# Fitting a helical minibinder to an FHA domain-containing protein

The binder covered a two-part surface on its target, an FHA domain-containing protein. One part was a helix with exposed nonpolar and aromatic side chains. The other was a neighboring stretch, mostly loop, that offered aromatic rings, acidic side chains and backbone groups available for hydrogen bonding.

Target sequence: MPAELGWLIVKDEHTATQTFSLRLGINTVGRMSNVSPSDHMVKTDDKYMSRPHCTIEVRINKQGGINYILQDGAVRPDGTWKVSTNGTYLNGEEARLGEFDRIYLNDGDTVQIGVTKLVLKTLQLAESLQKAYRQVEDMDYGRTVIGFTTV

Starting binder, 92 residues: SEELKKELRRIKRKGLKLGKKIAKKIEKGEVTEETEKEIEELKELVREYRETLAEYARLGEASEDQYMVHQLLRLIYNILKEMFKEKKEAQQ

Co-folded model of the target and the binder:
């Protein structure tokens, strides 16, 4: 069994709480289906949720941390990408994710698919504000290509 | 293109500078309409970065560092928004 590297938690008034363990690599998420199953299938009456609806890729980054990368849609069996019918939304934003958006998620981010909300819980808790500033400032300064940073 | 890469760096620098300014104001208790407007400006800069990055990515040129800059700018915005809210409520 692959290691659990994070969790998606259905946290929505209209849907029973469900928790999905994220694994390294591609994790498709969508409405329960026997014909077009997702890696993580939400049991729901949400007619606006596609099968599959979105994809979260879990990767080990250059610094040895874990990235959780959200995209709208999923790969089809024929290898082509299909965006969702009704869009994927981040943190209550009015505009859906665009076709070329790759969103690196933070712990506690809320992903809405259809009218259903799921919350990401990561293995790494939120960083301090000062640490976030330092990380951004250190990028593109010609540091080591392996992503090694200094304080 | 080089123009989009330069634009990403410009937005990053502007967002960091604004974020630090907002943080200092909140720490001093300056939870005013001006500070709230600056938080909205930061939100817009994060949106600009995302949109520019999507265009750059369409050309096949976007890097992991650029996606992580966007991630970190969103985190900074969210932290500052919550700090503003908490400080303002504490002053009620």
């Amino acid at each position: 069994m692959p290691a659990e590297l994070g969790w998606l938690i259905v946290k929505d008034e209209h849907t029973a709480t469900q928790t999905f363990s994220l694994r390294l690599g591609i994790n498709t998420v969508g409405r329960m289906s026997n014909v077009s199953p997702s890696d993580h299938m939400v049991k729901t009456d949400d007619k606006y949720m596609s099968r599959p609806h979105c994809t979260i890729e879990v990767r080990i980054n250059k610094q040895g941390g874990i990235n959780y990368i959200l995209q709208d849609g999923a790969v089809r069996p024929d290898g082509t990408w299909k965006v969702s019918t009704n869009g994927t939304y981040l943190n209550g934003e009015e505009a859906r994710l665009g076709e070329f958006d790759r969103i690196y998620l933070n712990d506690g981010d809320t992903v809405q698919i259809g009218v259903t909300k799921l919350v990401l819980k990561t293995l790494q808790l939120a960083e301090s504000l000062q640490k976030a500033y330092r990380q951004v400032e250190d990028m593109d300064y010609g540091r080591t290509v392996i992503g090694f940073t200094t304080v | 293109s080089e123009e989009l890469k330069k634009e990403l760096r410009r937005i990053k620098r502007k967002g960091l500078k604004l974020g630090k300014k907002i943080a200092k104001k909140i720490e001093k208790g300056e939870v005013t309409e001006e500070t709230e407007k600056e938080i909205e400006e930061l939100k817009e800069l994060v949106r600009e970065y995302r949109e520019t990055l999507a265009e750059y990515a369409r050309l096949g040129e976007a890097s992991e560092d650029q996606y992580m800059v966007h991630q970190l700018l969103r985190l900074i915005y969210n932290i500052l928004k919550e700090m503003f809210k908490e400080k303002k409520e504490a002053q009620q």

At the start, binder helix 1 lay against Y133, V136 and E137 of the target helix, while helix 2 reached target loop residues F100, D101 and I103. Helix 3 spanned both regions, meeting target Y104, N106 and D109 on one side and L129 and A132 on the other.

All structures and effects on binding here were computed, not measured. Each design was made from, and compared with, the best one so far, called the template. Mutations always refer to the binder.

## Helix 3 across the target's loop and helix

If the binder took on Q66H, its engagement with the target was predicted to be preserved. Neither glutamine nor histidine made a steady target contact from this helix 3 position, which probably explained the indifference. The starting binder remained the template.

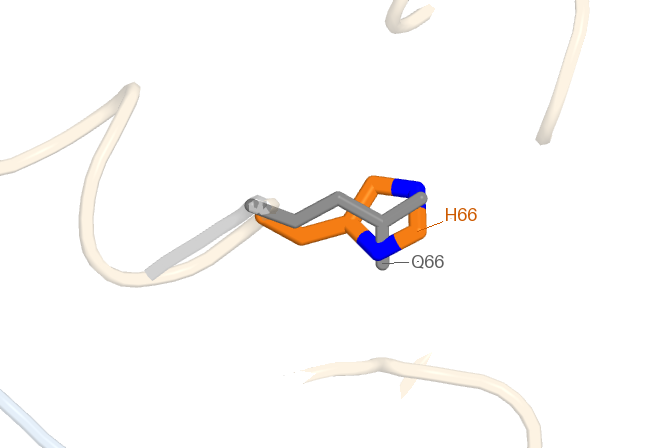
Q66H, with the old side chain gray and the new one orange; target residues, blue in close-ups, were too distant to be drawn here. Dashes in these pictures mark polar contacts in a single prediction; a bond that most other predictions lack is treated as absent in the text.

L80M, when placed in the template, seemed strongly favorable to predicted binding. Leucine had rested against target L129, and methionine did the same. Contacts also shifted on binder helix 1, where L16 replaced G19 in a backbone hydrogen bond to target Y133. The longer, more flexible methionine may have let this particular binder settle differently, but the contacts did not explain so large a gain. L80M was carried forward.

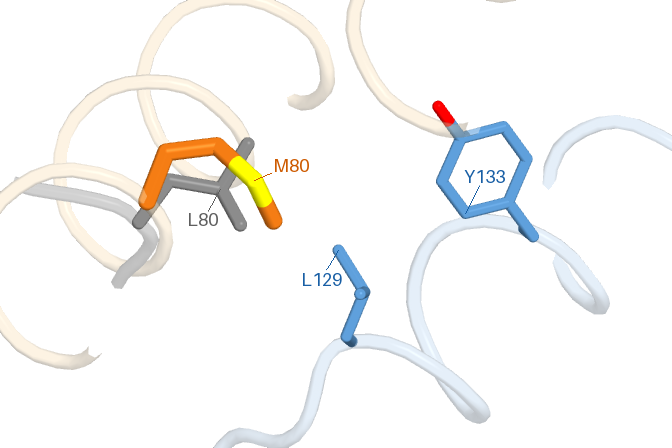
L80M beside target L129 and Y133.

The N78R change helped binding in the prediction. Asparagine had found no steady partner, whereas arginine formed salt bridges with target D109 and E127 and a hydrogen bond to the backbone of target D107. Its length and positive charge presumably let it engage an acidic patch beyond the reach of a short, neutral amide. N78R joined L80M in the template.

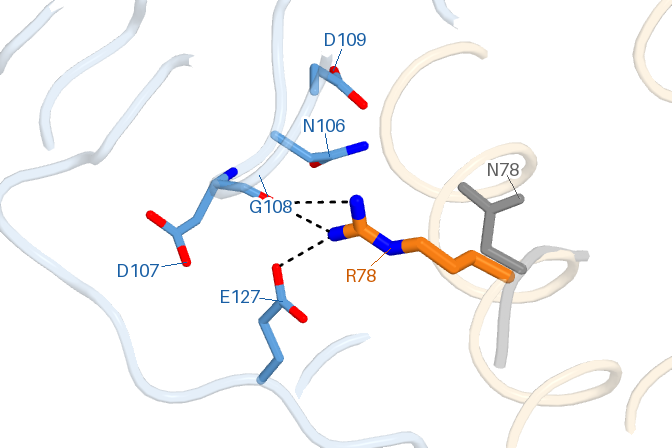
N78R with target N106, D107, G108, D109 and E127.

For the binder carrying D65W, the modelled association with the target was strongly disfavored relative to the template. Tryptophan lay against target M139, as aspartate had, but farther along helix 3, binder L72, I76 and I79 lost contact with target Q135, A132 and S128, respectively. The bulky ring may have nudged the helix out of position without adding a partner. D65 was retained.

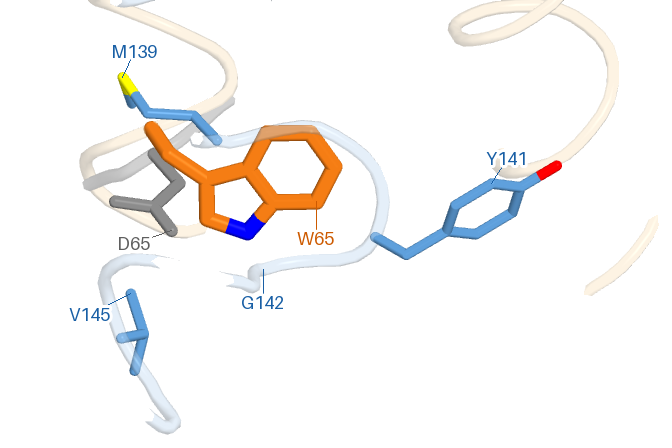
D65W near target M139, Y141, G142 and V145.

The R74L mutant was expected to bind far less avidly than the template. Arginine had touched target L90, hydrogen-bonded to the backbone of target Y104 and paired with target D109. The mutant could not be placed reliably on the target, so its contacts were unknown. A leucine side chain can supply neither polar interaction, which was the likely cost. R74 stayed.

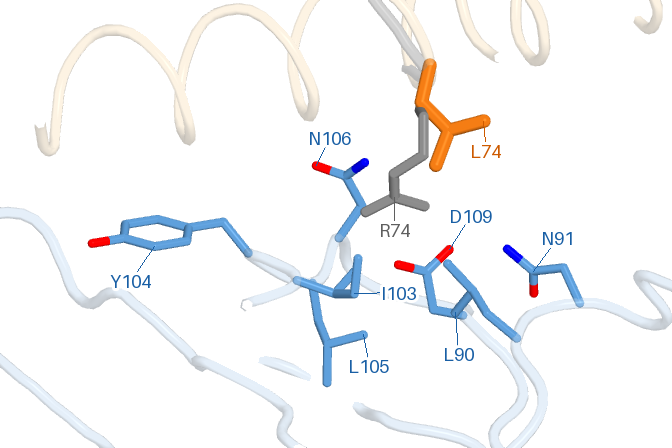
R74L laid onto the template's pose, with target residues including L90, Y104 and D109.

If the binder took on L72G, its engagement with the target was predicted to be enhanced. Leucine had pressed against target A132, Q135 and V136, which glycine only grazed. Meanwhile, binder K12 gained contact with target V136, and binder L16 and K20 engaged target E137, the latter through a salt bridge, although backbone hydrogen bonds to target Y133 were lost. Glycine usually costs both packing and helix stability, but here removing bulk may have let the helices seat better. L72G entered the template.

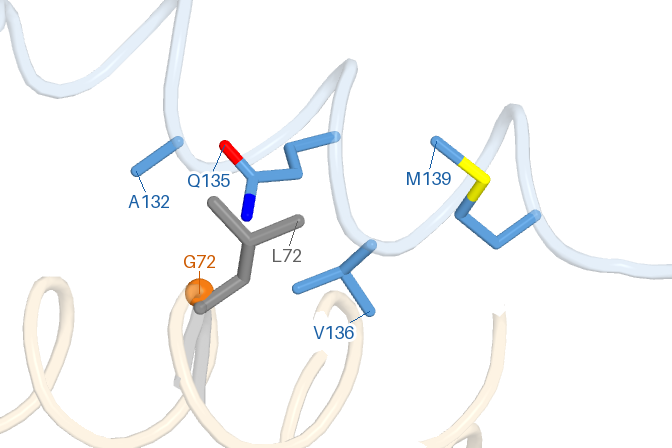
L72G facing target A132, Q135, V136 and M139.

Q66H, when placed in this updated template, again seemed inconsequential for predicted binding. Neither side chain engaged the target steadily, and a lost contact between binder A54 and target F100 carried no evident penalty. The mutation was not adopted.

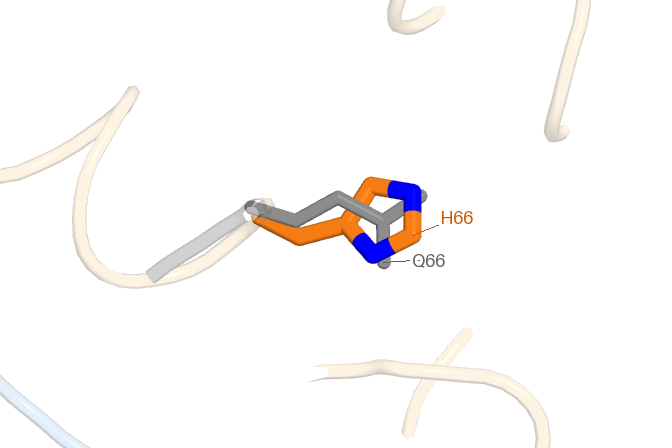
Q66H, with no target residue near enough to be drawn.

## The flanking helices and the central face

The combined A54E, D65E, Y67D and M80L changes hurt predicted binding severely. In the template, these positions had touched target F100, M139, the R102 and Y104 pair, and L129, respectively. No dependable arrangement emerged for the mutant. Losing the ring of binder Y67 and adding negative charge near an acidic surface were both plausible causes, but no single mutation could be blamed. The template stood.

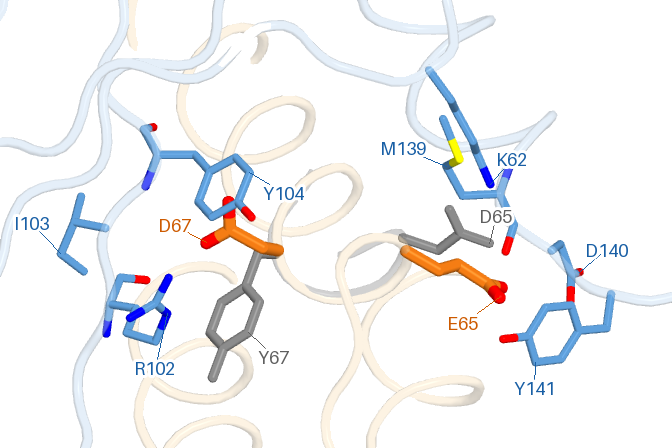
D65E and Y67D laid onto the template's pose, with target residues including K62, R102, Y104, M139 and D140.

For the binder carrying R9K, the computed association was on par with the template. The exchange kept a positive charge on helix 1, and neither residue held a steady target contact in this comparison. The template did not change.

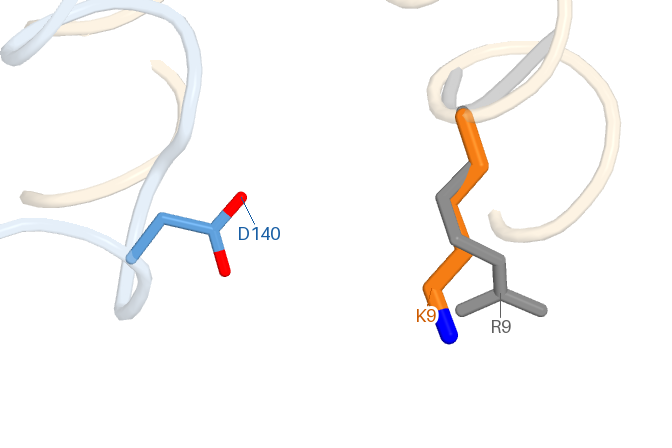
R9K with target D140.

The R13Y mutant was expected to bind much as the template did. Replacing a charge with an aromatic ring was a substantial chemical change, but neither side chain settled against the target from this helix 1 position. R13 was kept.

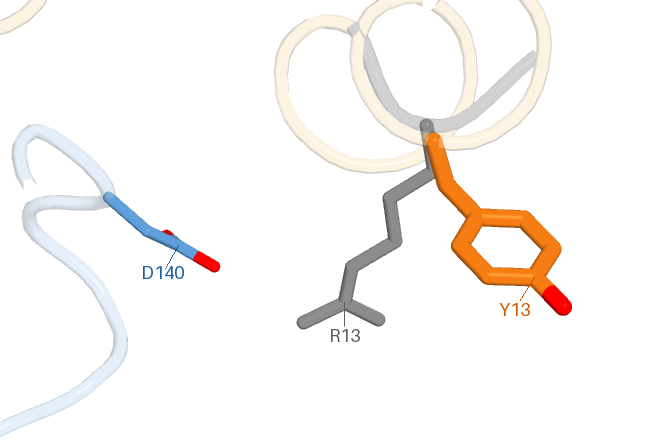
R13Y with target D140.

If the binder took on A57I, Y67W, G72V and I76F, its engagement was predicted to be greatly impaired. Binder A57 had skimmed target F100, and Y67 had lain against target R102 and Y104. Binder G72 and I76 had faced the target helix, with I76 nestled against its L129, A132 and Y133. Every replacement was larger, so crowding was a reasonable inference, but the mutant had no trustworthy placement from which to locate a clash. None was kept.

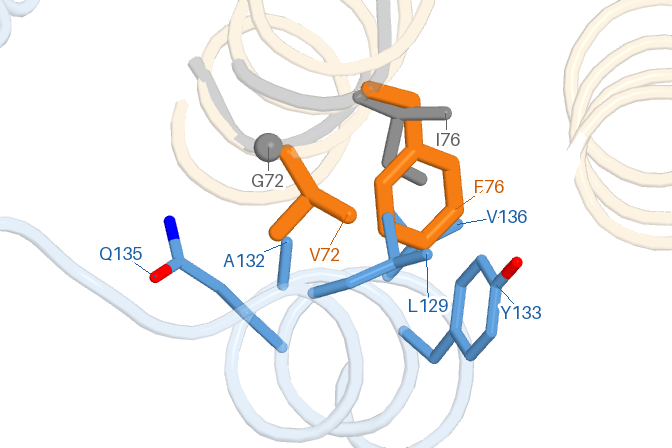
I76F and G72V laid onto the template's pose, beside target L129, A132, Y133, Q135 and V136.

K12R, K20Q, A57L and D65A, when placed together in the template, seemed highly unfavorable to predicted binding. Binder R12 still touched target V136, and added contact with target D140 and hydrogen bonds to the backbone of target V136 and E137. Binder Q20 stayed against target Y133 but, being neutral, gave up the salt bridge to E137. Binder L57 only brushed target F100 and D101, while A65 still met target M139.

On helix 2, binder R50 and A54 also lost their packing against target D101 and F100. The losses may have outweighed the new hydrogen bonds, a reminder that extra contacts at one residue need not improve the whole interface. The set was discarded.

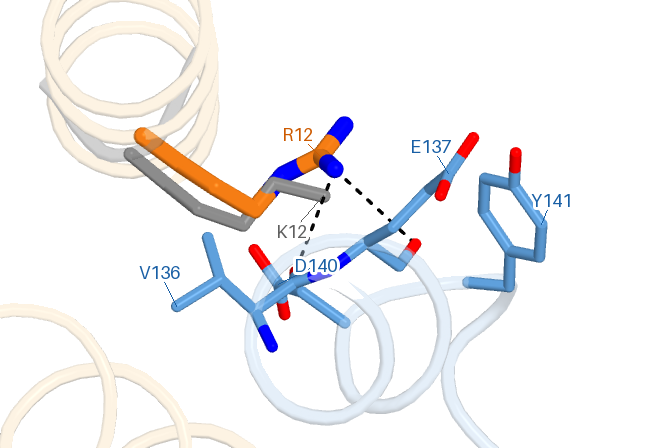
K12R with target V136, E137, D140 and Y141.

The K28R, T35V, S63T and I76M changes were together neutral for predicted binding. Binder positions 28 and 35, on helices 1 and 2, had no steady target partner before or after, and loop position 63 lost only a glancing touch on target Y141. Binder M76 kept target A132 and Y133 but let go of L129, while binder I79 gained target S128. A flexible nonpolar residue thus appeared tolerable at 76 in this company. The template was unchanged.

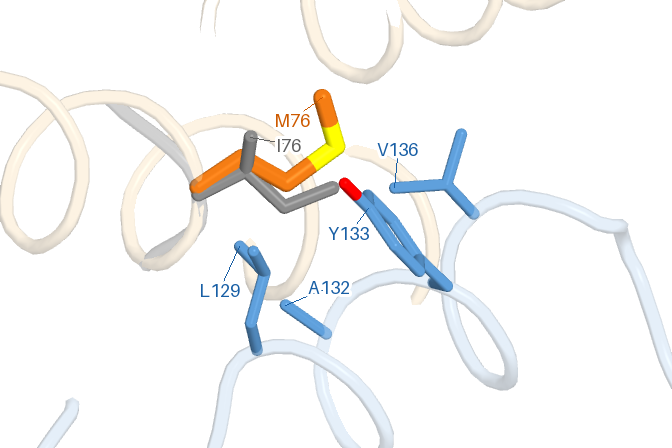
I76M against target L129, A132, Y133 and V136.

For the binder carrying L16W, G19V, H70I and R78N, the modelled association was heavily disfavored relative to the template. Binder L16 had fitted against target Y133, V136 and E137, while G19 and H70 had lightly touched target Y133 and I103, respectively. The mutant's position on the target was uncertain. Reverting R78 removed the charge that had paired with target D109, and larger residues at 16 and 19 may have crowded the target helix, but these effects could not be separated. The set was dropped.

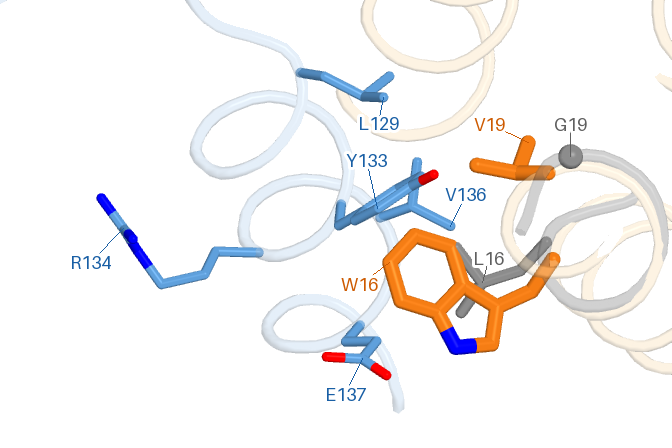
L16W and G19V laid onto the template's pose, with target L129, Y133, R134, V136 and E137.

## The rim of the interface

The R13E mutant was expected to bind about as avidly as the template. Glutamate, like arginine, made no lasting target contact. With positive, aromatic and negative residues all faring alike, binder position 13 appeared to contribute little to recognition. The template kept its arginine.

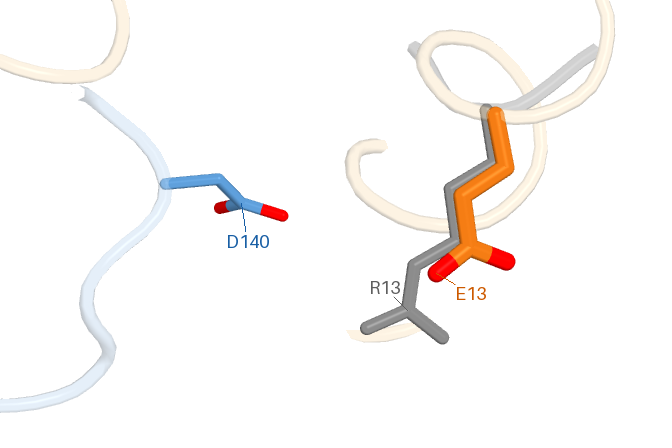
R13E with target D140.

If the binder took on R58N, its engagement was predicted to be impaired. On helix 2, arginine had lain against target F100, which the shorter asparagine scarcely reached. Binder A54 also lost that ring, and binder R50 no longer packed against target D101. Arginine's long chain and flat, charged tip suit aromatic surfaces, so it may have held this edge of the interface closed. R58 was retained.

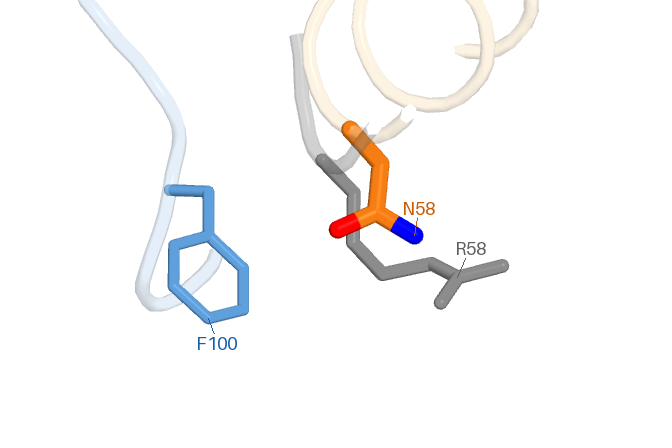
R58N beside target F100.

R9K, E51K, Q66H and M80L, when placed together in the template, seemed favorable to predicted binding. Binder K9 now rested against target Y141, and binder I79 regained target S128. Positions 51 and 66 still had no steady target contact, and the restored L80 met target L129 as methionine had.

R9K and Q66H had each been neutral alone, while E51K and M80L were never isolated in this template, so the gain belonged to the set. E51K may have made helix 2 a better electrostatic match for the acidic target loop. The result also suggested that methionine's earlier advantage at 80 depended on its surroundings. All four mutations were adopted.

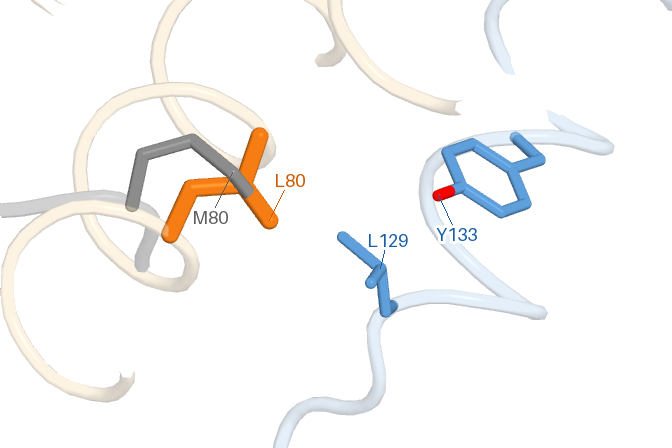
M80L beside target L129 and Y133.

## The interface as a whole

That design was the best overall, with a confidently modelled interface and far better predicted binding than the start. It differed from the starting binder by R9K, E51K, Q66H, L72G and N78R, position 80 having returned to leucine.

Final binder: SEELKKELKRIKRKGLKLGKKIAKKIEKGEVTEETEKEIEELKELVREYRKTLAEYARLGEASEDHYMVHQGLRLIYRILKEMFKEKKEAQQ

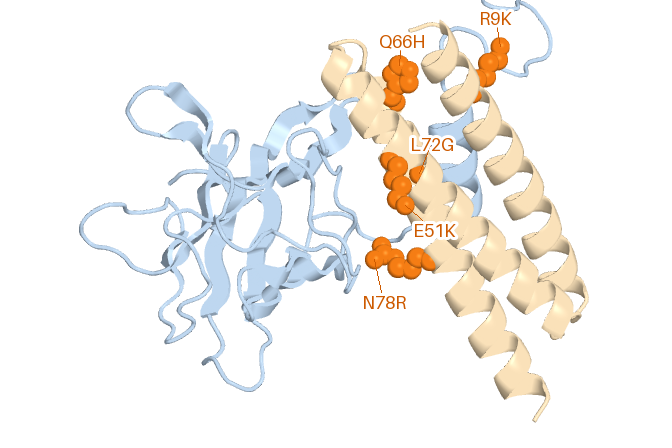
The whole final complex, with the target pale blue, the binder pale orange and side chains that differ from the start as orange spheres.

The predictions favored a binder whose helix 3 met the target loop with long, positive side chains. Binder R74 and R78 both paired with target D109 and hydrogen-bonded to the nearby backbone, and single mutations supported each. Binder Y67, M68 and Q71 gathered around target Y104, with Q71 also bonding to target N106, although none was tested alone. On helix 2, arginine at 58 suited target F100 better than a short amide did.

Against the target helix, the predictions favored glycine over leucine at binder position 72. The best design surrounded it with moderately sized nonpolar residues at 16, 75, 76, 79 and 80, and kept binder K20 paired with target E137. Either leucine or methionine could serve at 80, depending on context, and positions 13 and 66 tolerated the replacements tried.

The changes to avoid, by these predictions, were removing the arginines at 58, 74 or 78 and placing tryptophan at 65. With less certainty, because they came in combinations, the same applied to adding acidic residues opposite the target loop and enlarging the side chains at 16, 19, 72 and 76 that faced the target helix.